# Designing a minibinder against a glyoxalase

The target is a glyoxalase from Alphaproteobacteria.

Target sequence: MKLTLHHVNLATDRVGEMAVFYRDVLGLEVPECDVPVLEKERGYSGDVAFVTDGRIQTHLARRDPQAGFRAGQIVNPVASGHIAYRTDDIATFRAHLEAQGIPYSDWGNRAVAGWHQIFFYDPDDNVIEVHQKADGAP

Starting binder sequence: GIRPTERQIAIVRDDIRHWARDNPALMEAYFREHGVAAGPAGEDAYVDFLLDQHLRKFYAQFER

Predicted structure:
């Protein structure tokens, strides 16, 4: 269940303006491949812009304070954004959180097609994502 | 079980309040159905009603 940093999610009310800033001021690129496929009918329908430095993605996501409630989950990943790690063994990681007594929200593939995402809080209530990507999914 | 902290519950409650304020027709229907007066106390009652149901669904996920 080794974790690698995959993306940072920044919640914003100004997705388009943010995308321009990250491209023009920071020089980040629009990814041509490995772009996550959003599921917009299962709890979160906001726009997301993606930029990358070639190794890590930044997800510029429309802020939605209600997404957790609509999805039936206690952790809302697009209220204040989050940091996300990828694993090759989400089941083992999930069991590890349970053994530690850490509450988490299991979003499954409801937000990103082909991913299994879970969200939880660190001790200062920053939101952390851990996900596993299915082979062949972006 | 696994339980959110008081601070995490407060975060969830705040999210629910945003939803309630964006759905005023549903909140007014709650007031009519339960005989609750509109206003800050009525909103709090609606939010508490939604929070209780939301947490029950969350806890049920770990009961299996």
């Amino acid at each position: 269940m080794k974790l690698t940093l995959h993306h940072v999610n920044l919640a914003t009310d100004r997705v388009g303006e943010m995308a321009v800033f990250y491209r023009d001021v920071l020089g980040l690129e629009v990814p041509e491949c490995d772009v996550p496929v959003l599921e917009k009918e299962r709890g979160y329908s906001g726009d997301v812009a993606f930029v990358t430095d070639g190794r890590i993605q930044t997800h510029l996501a429309r802020r939605d304070p209600q997404a957790g409630f609509r999805a039936g989950q206690i952790v809302n990943p697009v209220a204040s954004g989050h940091i996300a790690y990828r694993t090759d063994d989400i089941a083992t990681f999930r069991a590890h959180l349970e053994a530690q007594g850490i509450p988490y929200s299991d979003w499954g593939n409801r937000a990103v097609a082909g991913w299994h995402q879970i969200f939880f809080y660190d001790p200062d209530d920053n939101v952390i994502e851990v996900h596993q990507k299915a082979d062949g999914a972006p | 079980g696994i339980r959110p902290t008081e601070r995490q519950i407060a975060i969830v409650r705040d999210d629910i309040r945003h939803w309630a304020r964006d759905n005023p027709a549903l909140m007014e229907a709650y007031f009519r159905e339960h005989g609750v007066a509109a206003g800050p106390a009525g909103e709090d009652a609606y939010v508490d009603f939604l929070l209780d149901q939301h947490l029950r669904k969350f806890y049920a996920q770990f009961e299996r």

All structures and all effects on binding described here come from computation, not from experiment.

## Helix 3 and the N-terminal loop

Step 1 makes the change L50I in helix 3 of the binder, where the leucine rests against target F69. The change is predicted to impair binding, and the parent sequence stays. The variant cannot be placed reliably on the target, so its contacts are unknown. Isoleucine is as hydrophobic as leucine but branches closer to the backbone, which suggests that shape matters beside this aromatic ring.

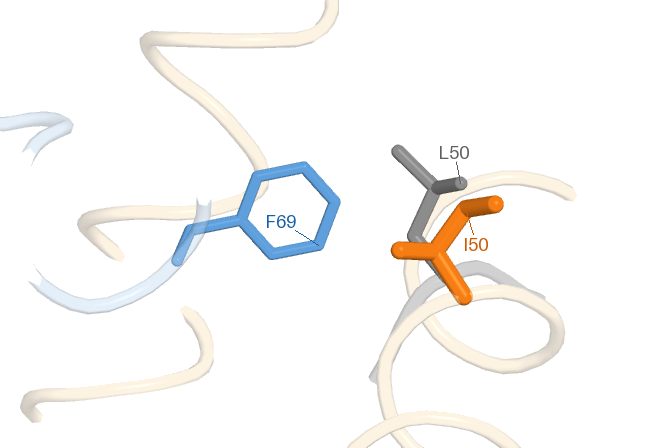
The L50I change beside target F69, with the old side chain in gray, the new one in orange and target residues in blue. Throughout, dashed lines are the polar contacts of just the one model drawn; a bond that most other predictions lack is treated as absent in the text.

Step 2 tries H54F, one turn further along the same helix. The histidine touches target F69, G72 and Q73 and forms a hydrogen bond to the Q73 backbone. This variant ranks worse and is dropped, with no dependable model of the complex. The larger, rigid phenyl ring may fit poorly so near the target's main chain.

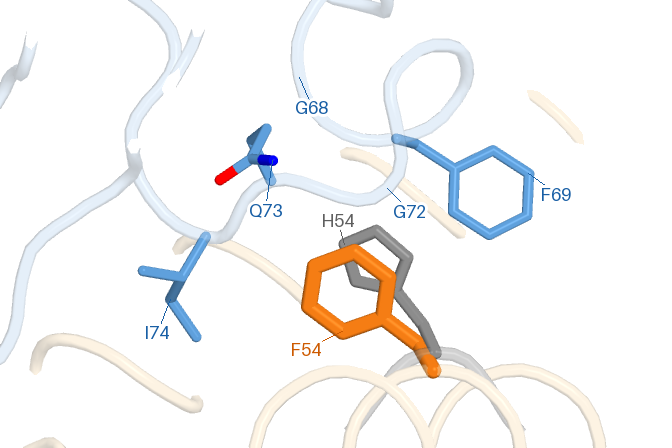
H54F, shown with target F69, G72, Q73 and I74.

Step 3 moves to the binder's N-terminal loop with P4E, replacing a proline that lies against target I74. The result is a poorer predicted binder whose position on the target is uncertain. A likely reason is that a carboxylate pays to shed its water and gains little from a hydrocarbon neighbor.

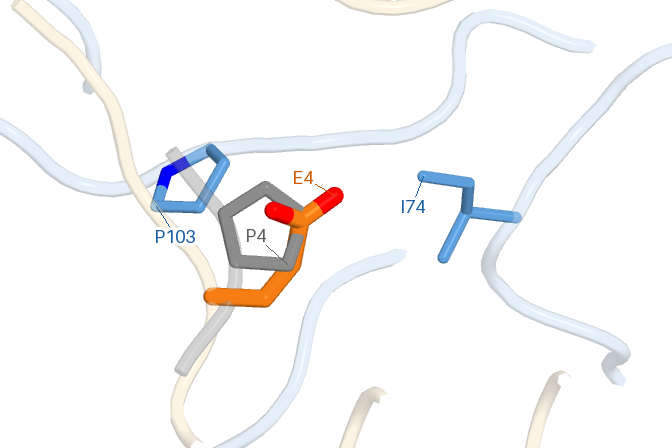
P4E near target I74 and P103.

Step 4 is H54E, again replacing the histidine that contacts target F69, G72 and Q73. It is computed to be unfavorable and yields no trustworthy binding geometry. Glutamate may be hard to bury here, since none of those target residues offers a positive charge to balance it.

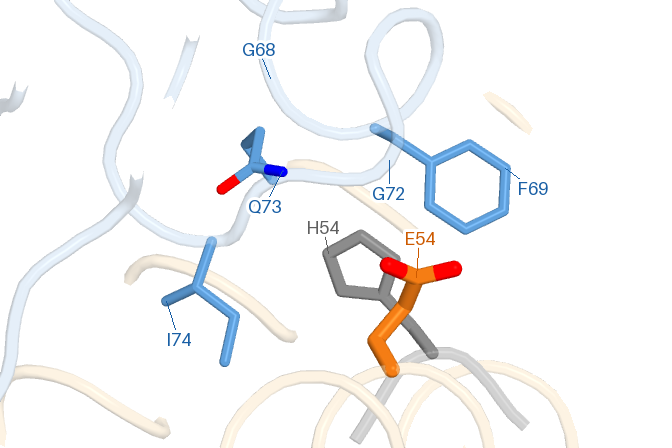
H54E alongside target F69, G72, Q73 and I74.

Step 5 combines I2Q and L50A. In the parent sequence, I2 lies across target E98, G101 and P103, while L50 meets F69. Together the changes are predicted to be deleterious, and the docking becomes unreliable. Glutamine makes one nonpolar contact site polar and alanine shortens the other, so either could be responsible.

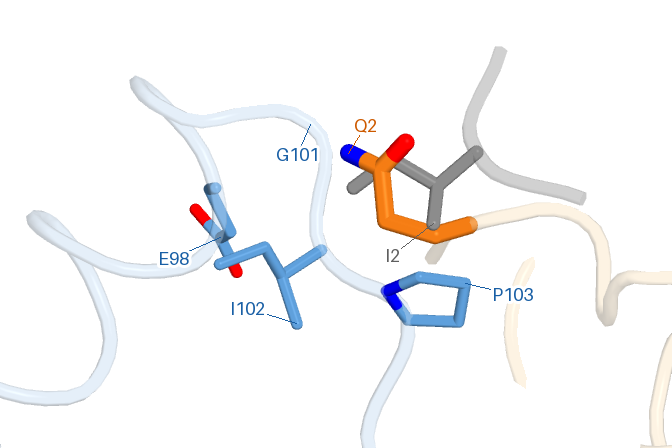
I2Q with target E98, G101, I102 and P103.

Step 6 pairs L50M with F58V, both in helix 3. L50 contacts target F69, and F58 covers target I74 and P103. The pair ranks worse, with no well-defined complex to inspect. Valine is probably too short to span the surface that phenylalanine covers, and methionine is more flexible than leucine, but the two effects cannot be separated. The starting design remains the parent sequence.

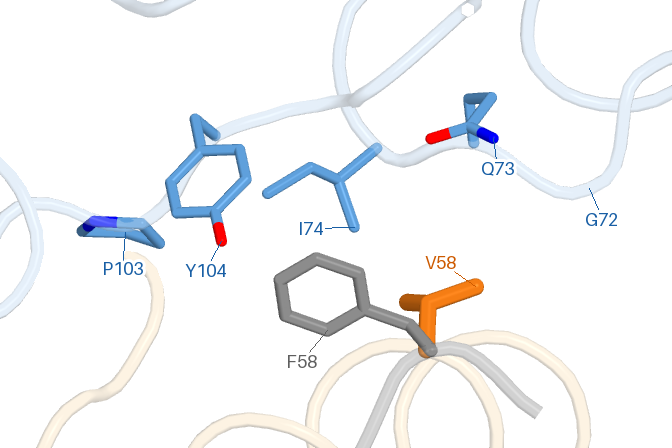
F58V near target I74, P103 and Y104.

## The contact faces of helices 1 and 3

Step 7 introduces D15Q in helix 1, where the aspartate sits against target P65. The change is predicted to be neutral and is not carried forward. Glutamine keeps the P65 contact and also reaches target N76. The position appears to accept an uncharged polar side chain, although the added contact brings no evident gain.

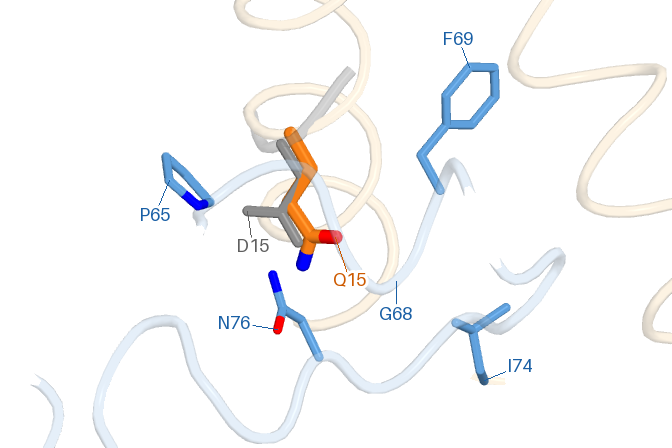
D15Q with target P65, G68, F69 and N76.

Step 8 changes one residue in each helix, I16M and F58I. I16 leans on target F69, and F58 on target I74 and P103. This variant is a poorer predicted binder, and no credible bound arrangement emerges. As in step 6, a smaller, branched side chain replaces the ring at position 58, which hints that the ring is useful. Both steps include a second change, however, so neither establishes this.

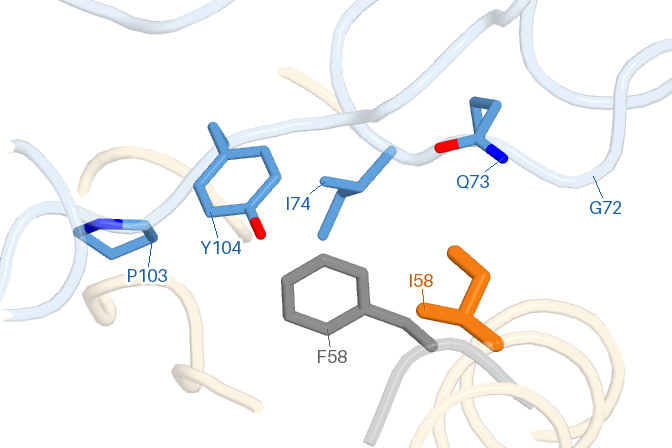
F58I beside target I74, P103 and Y104.

Step 9 tests Q8F. The binder's glutamine contacts target Y121 and hydrogen-bonds to target D125. Binding is predicted to suffer, and the variant's placement is unresolved. Phenylalanine could in principle pair with a tyrosine ring, but it has no hydrogen-bond donor for the aspartate and may crowd the site.

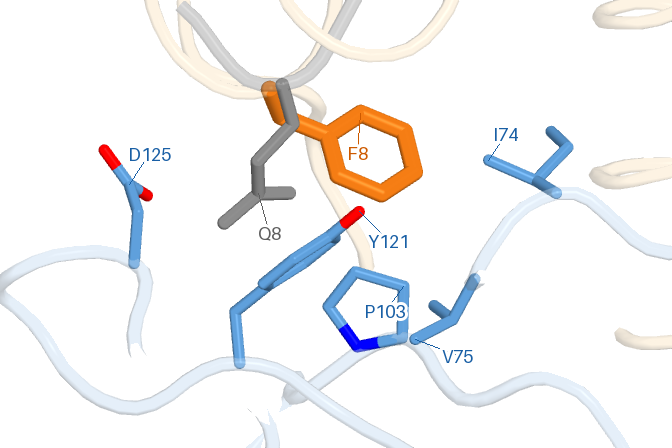
Q8F with target I74, P103, Y121 and D125.

Step 10 installs two tyrosines, H18Y and H54Y. H18 touches target P65, while H54 meets target F69, G72 and Q73 and bonds to the Q73 backbone. The combination is computed to be unfavorable and gives no reliable interface, so the parent sequence is retained. Since phenylalanine alone at position 54 also ranks worse, the bulky ring there is the likelier cause, though H18Y is not tested separately.

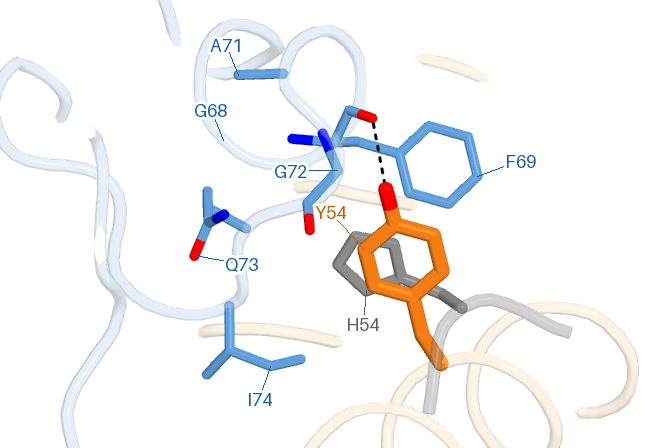
H54Y next to target F69, G72, Q73 and I74.

Step 11 combines I11Y and H54L. I11 rests on target Y121 and D125, and H54 has its contacts with target F69, G72 and Q73, including the backbone hydrogen bond. The pair is predicted to improve binding, and this variant becomes the parent sequence. Y11 keeps both neighbors and adds a hydrogen bond to D125. L54 gives up F69 and the hydrogen bond, stays against G72 and Q73, and gains target I74.

The histidine's hydrogen bond is therefore dispensable, at least in this combination. Leucine may suit the site because it is uncharged, less bulky than phenylalanine or tyrosine, and able to nestle against I74. This step alone cannot divide the credit between the two changes.

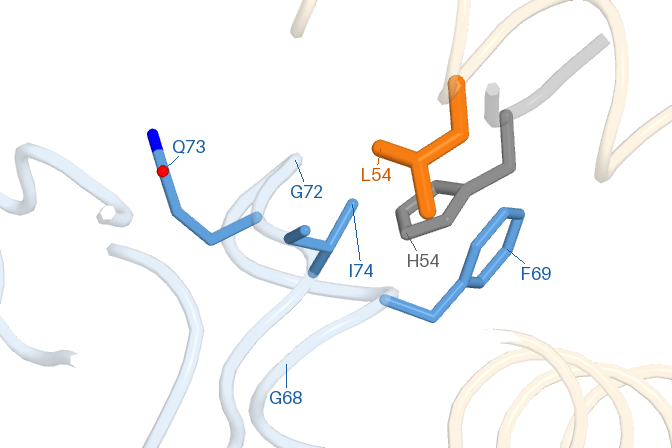
H54L with target F69, G72, Q73 and I74.

## Along helix 1

Step 12 makes the change V12A at a binder residue that contacts target I74. It is predicted to be beneficial, and A12 joins Y11 and L54 in the parent sequence. Alanine still touches I74, so the contacts do not explain the gain. The smaller side chain may let the helix settle more comfortably, and alanine generally favors a helix more than valine does.

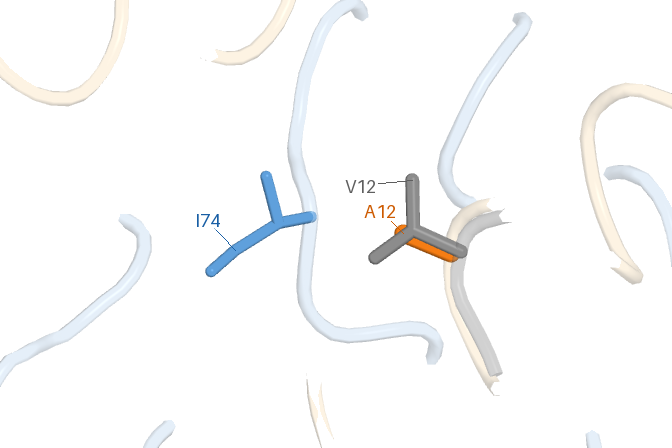
V12A beside target I74.

Step 13 revisits position 11 with Y11L, replacing the tyrosine that contacts target Y121 and hydrogen-bonds to D125. The variant ranks about the same, so Y11 stays. Leucine touches only Y121. Elsewhere in the binder, R7 gains a packing contact with target D125, and H18 loses one with target Q66.

The tyrosine's hydrogen bond thus seems to add little, or to be offset by these adjustments. This points toward H54L as the main contributor in step 11, but only indirectly, because L54 is never tested with the original I11.

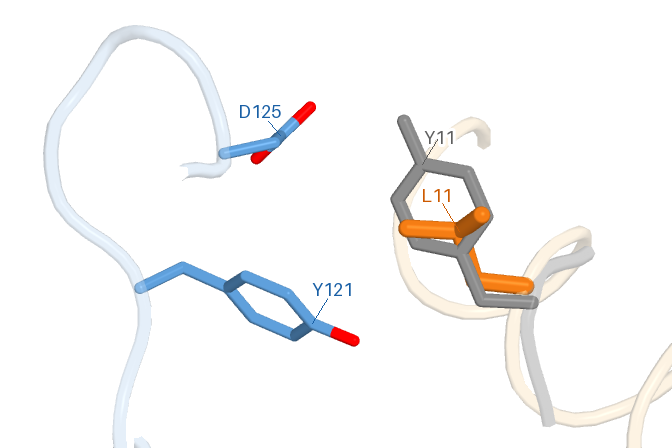
Y11L with target Y121 and D125.

Step 14 tries H18W. In the current parent sequence, the histidine lies against target P65 and Q66. Predicted binding is essentially unchanged, and H18 is kept. Tryptophan meets the same two residues, suggesting that there is room for a larger ring but little extra surface for it to cover.

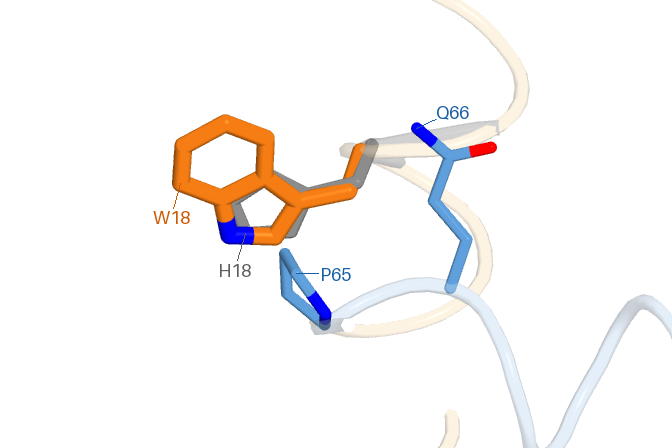
H18W against target P65 and Q66.

Step 15 is W19P, replacing the binder's tryptophan that spans target Q66 and F69. This variant is a far poorer predicted binder and is discarded. Proline still contacts both residues, while binder D22 loses its packing against Q66. Having the same neighbors does not mean covering them equally well, as proline offers much less surface than an indole ring. It also lacks the backbone NH needed for helical hydrogen bonding, so it may distort helix 1.

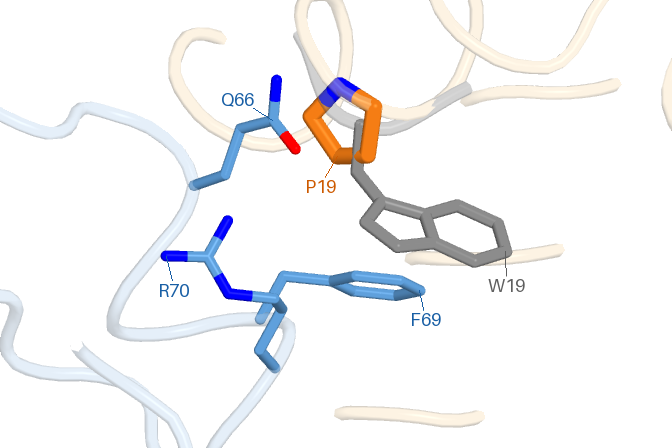
W19P with target Q66, F69 and R70.

## The N-terminal loop

Step 16 makes the change P4L, at the proline that touches target I74. It is computed to be favorable, and the variant becomes the parent sequence. Leucine keeps I74 and extends to target P103, and binder F62 also gains a contact with P103. Set beside the glutamate of step 3, this suggests that the site rewards a longer side chain if it is nonpolar and has no particular need for proline's rigidity.

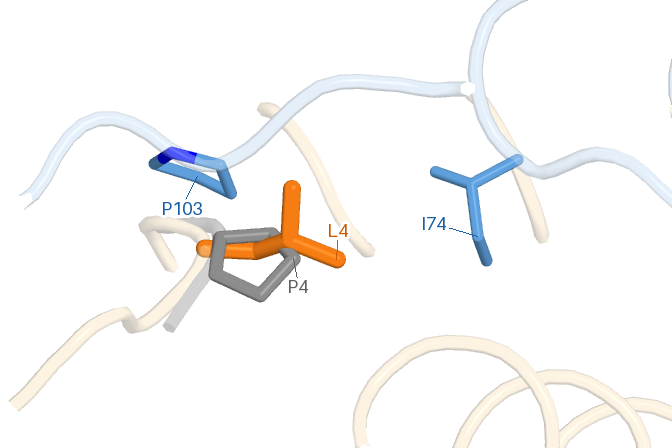
P4L with target I74 and P103.

## The interface as a whole

The best design overall comes from step 16 and carries P4L, I11Y, V12A and H54L. It is a far better predicted binder than the starting design, and its interface is modelled with confidence.

Final binder sequence: GIRLTERQIAYARDDIRHWARDNPALMEAYFREHGVAAGPAGEDAYVDFLLDQLLRKFYAQFER

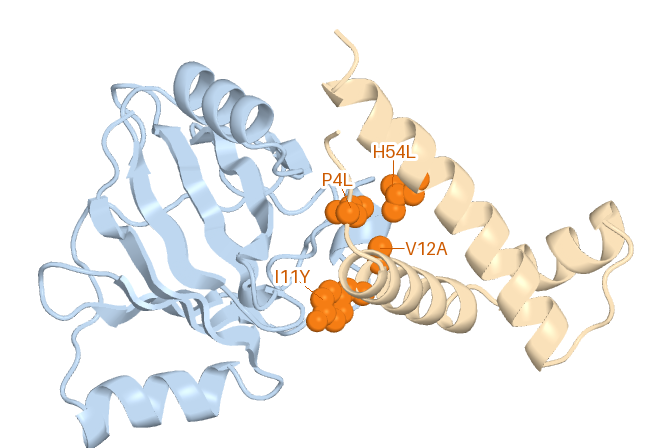
The final complex, with the target in pale blue, the binder in pale orange and the side chains that differ from the start as orange spheres.

The predictions favor a closely fitted nonpolar surface around target I74 and P103. Binder L4, A12, L54, L55 and F58 surround I74, while I2, L4, F58 and F62 cover P103. Size needs tuning at each position: leucine is favored at 4, alanine at 12 and, on less direct evidence, leucine at 54. The ring at 58 appears worth keeping, although it is only replaced alongside other changes.

Target F69 is a second nonpolar anchor, held by binder I16, W19 and L50. The predictions favor keeping tryptophan at 19 and leucine at 50, where even isoleucine ranks worse.

Polar residues complete the modelled interface. Binder R7 forms a salt bridge with target D125, and Q8 and Y11 hydrogen-bond to the same aspartate. Of the latter two, Q8 seems the more important to preserve. Binder D15 hydrogen-bonds to target N76 and the backbone of G68 and F69. Binder D22 bonds to target Q66, Q61 bonds to the target's Y104 backbone, and R64 pairs with target E98, though these three binder positions are never varied.

Positions 11, 15 and 18 show some tolerance, accepting leucine, glutamine and tryptophan respectively with little predicted effect. The predictions argue against glutamate at 4 or 54, bulky aromatic rings at 8 or 54 and, most strongly, proline in place of W19 in helix 1.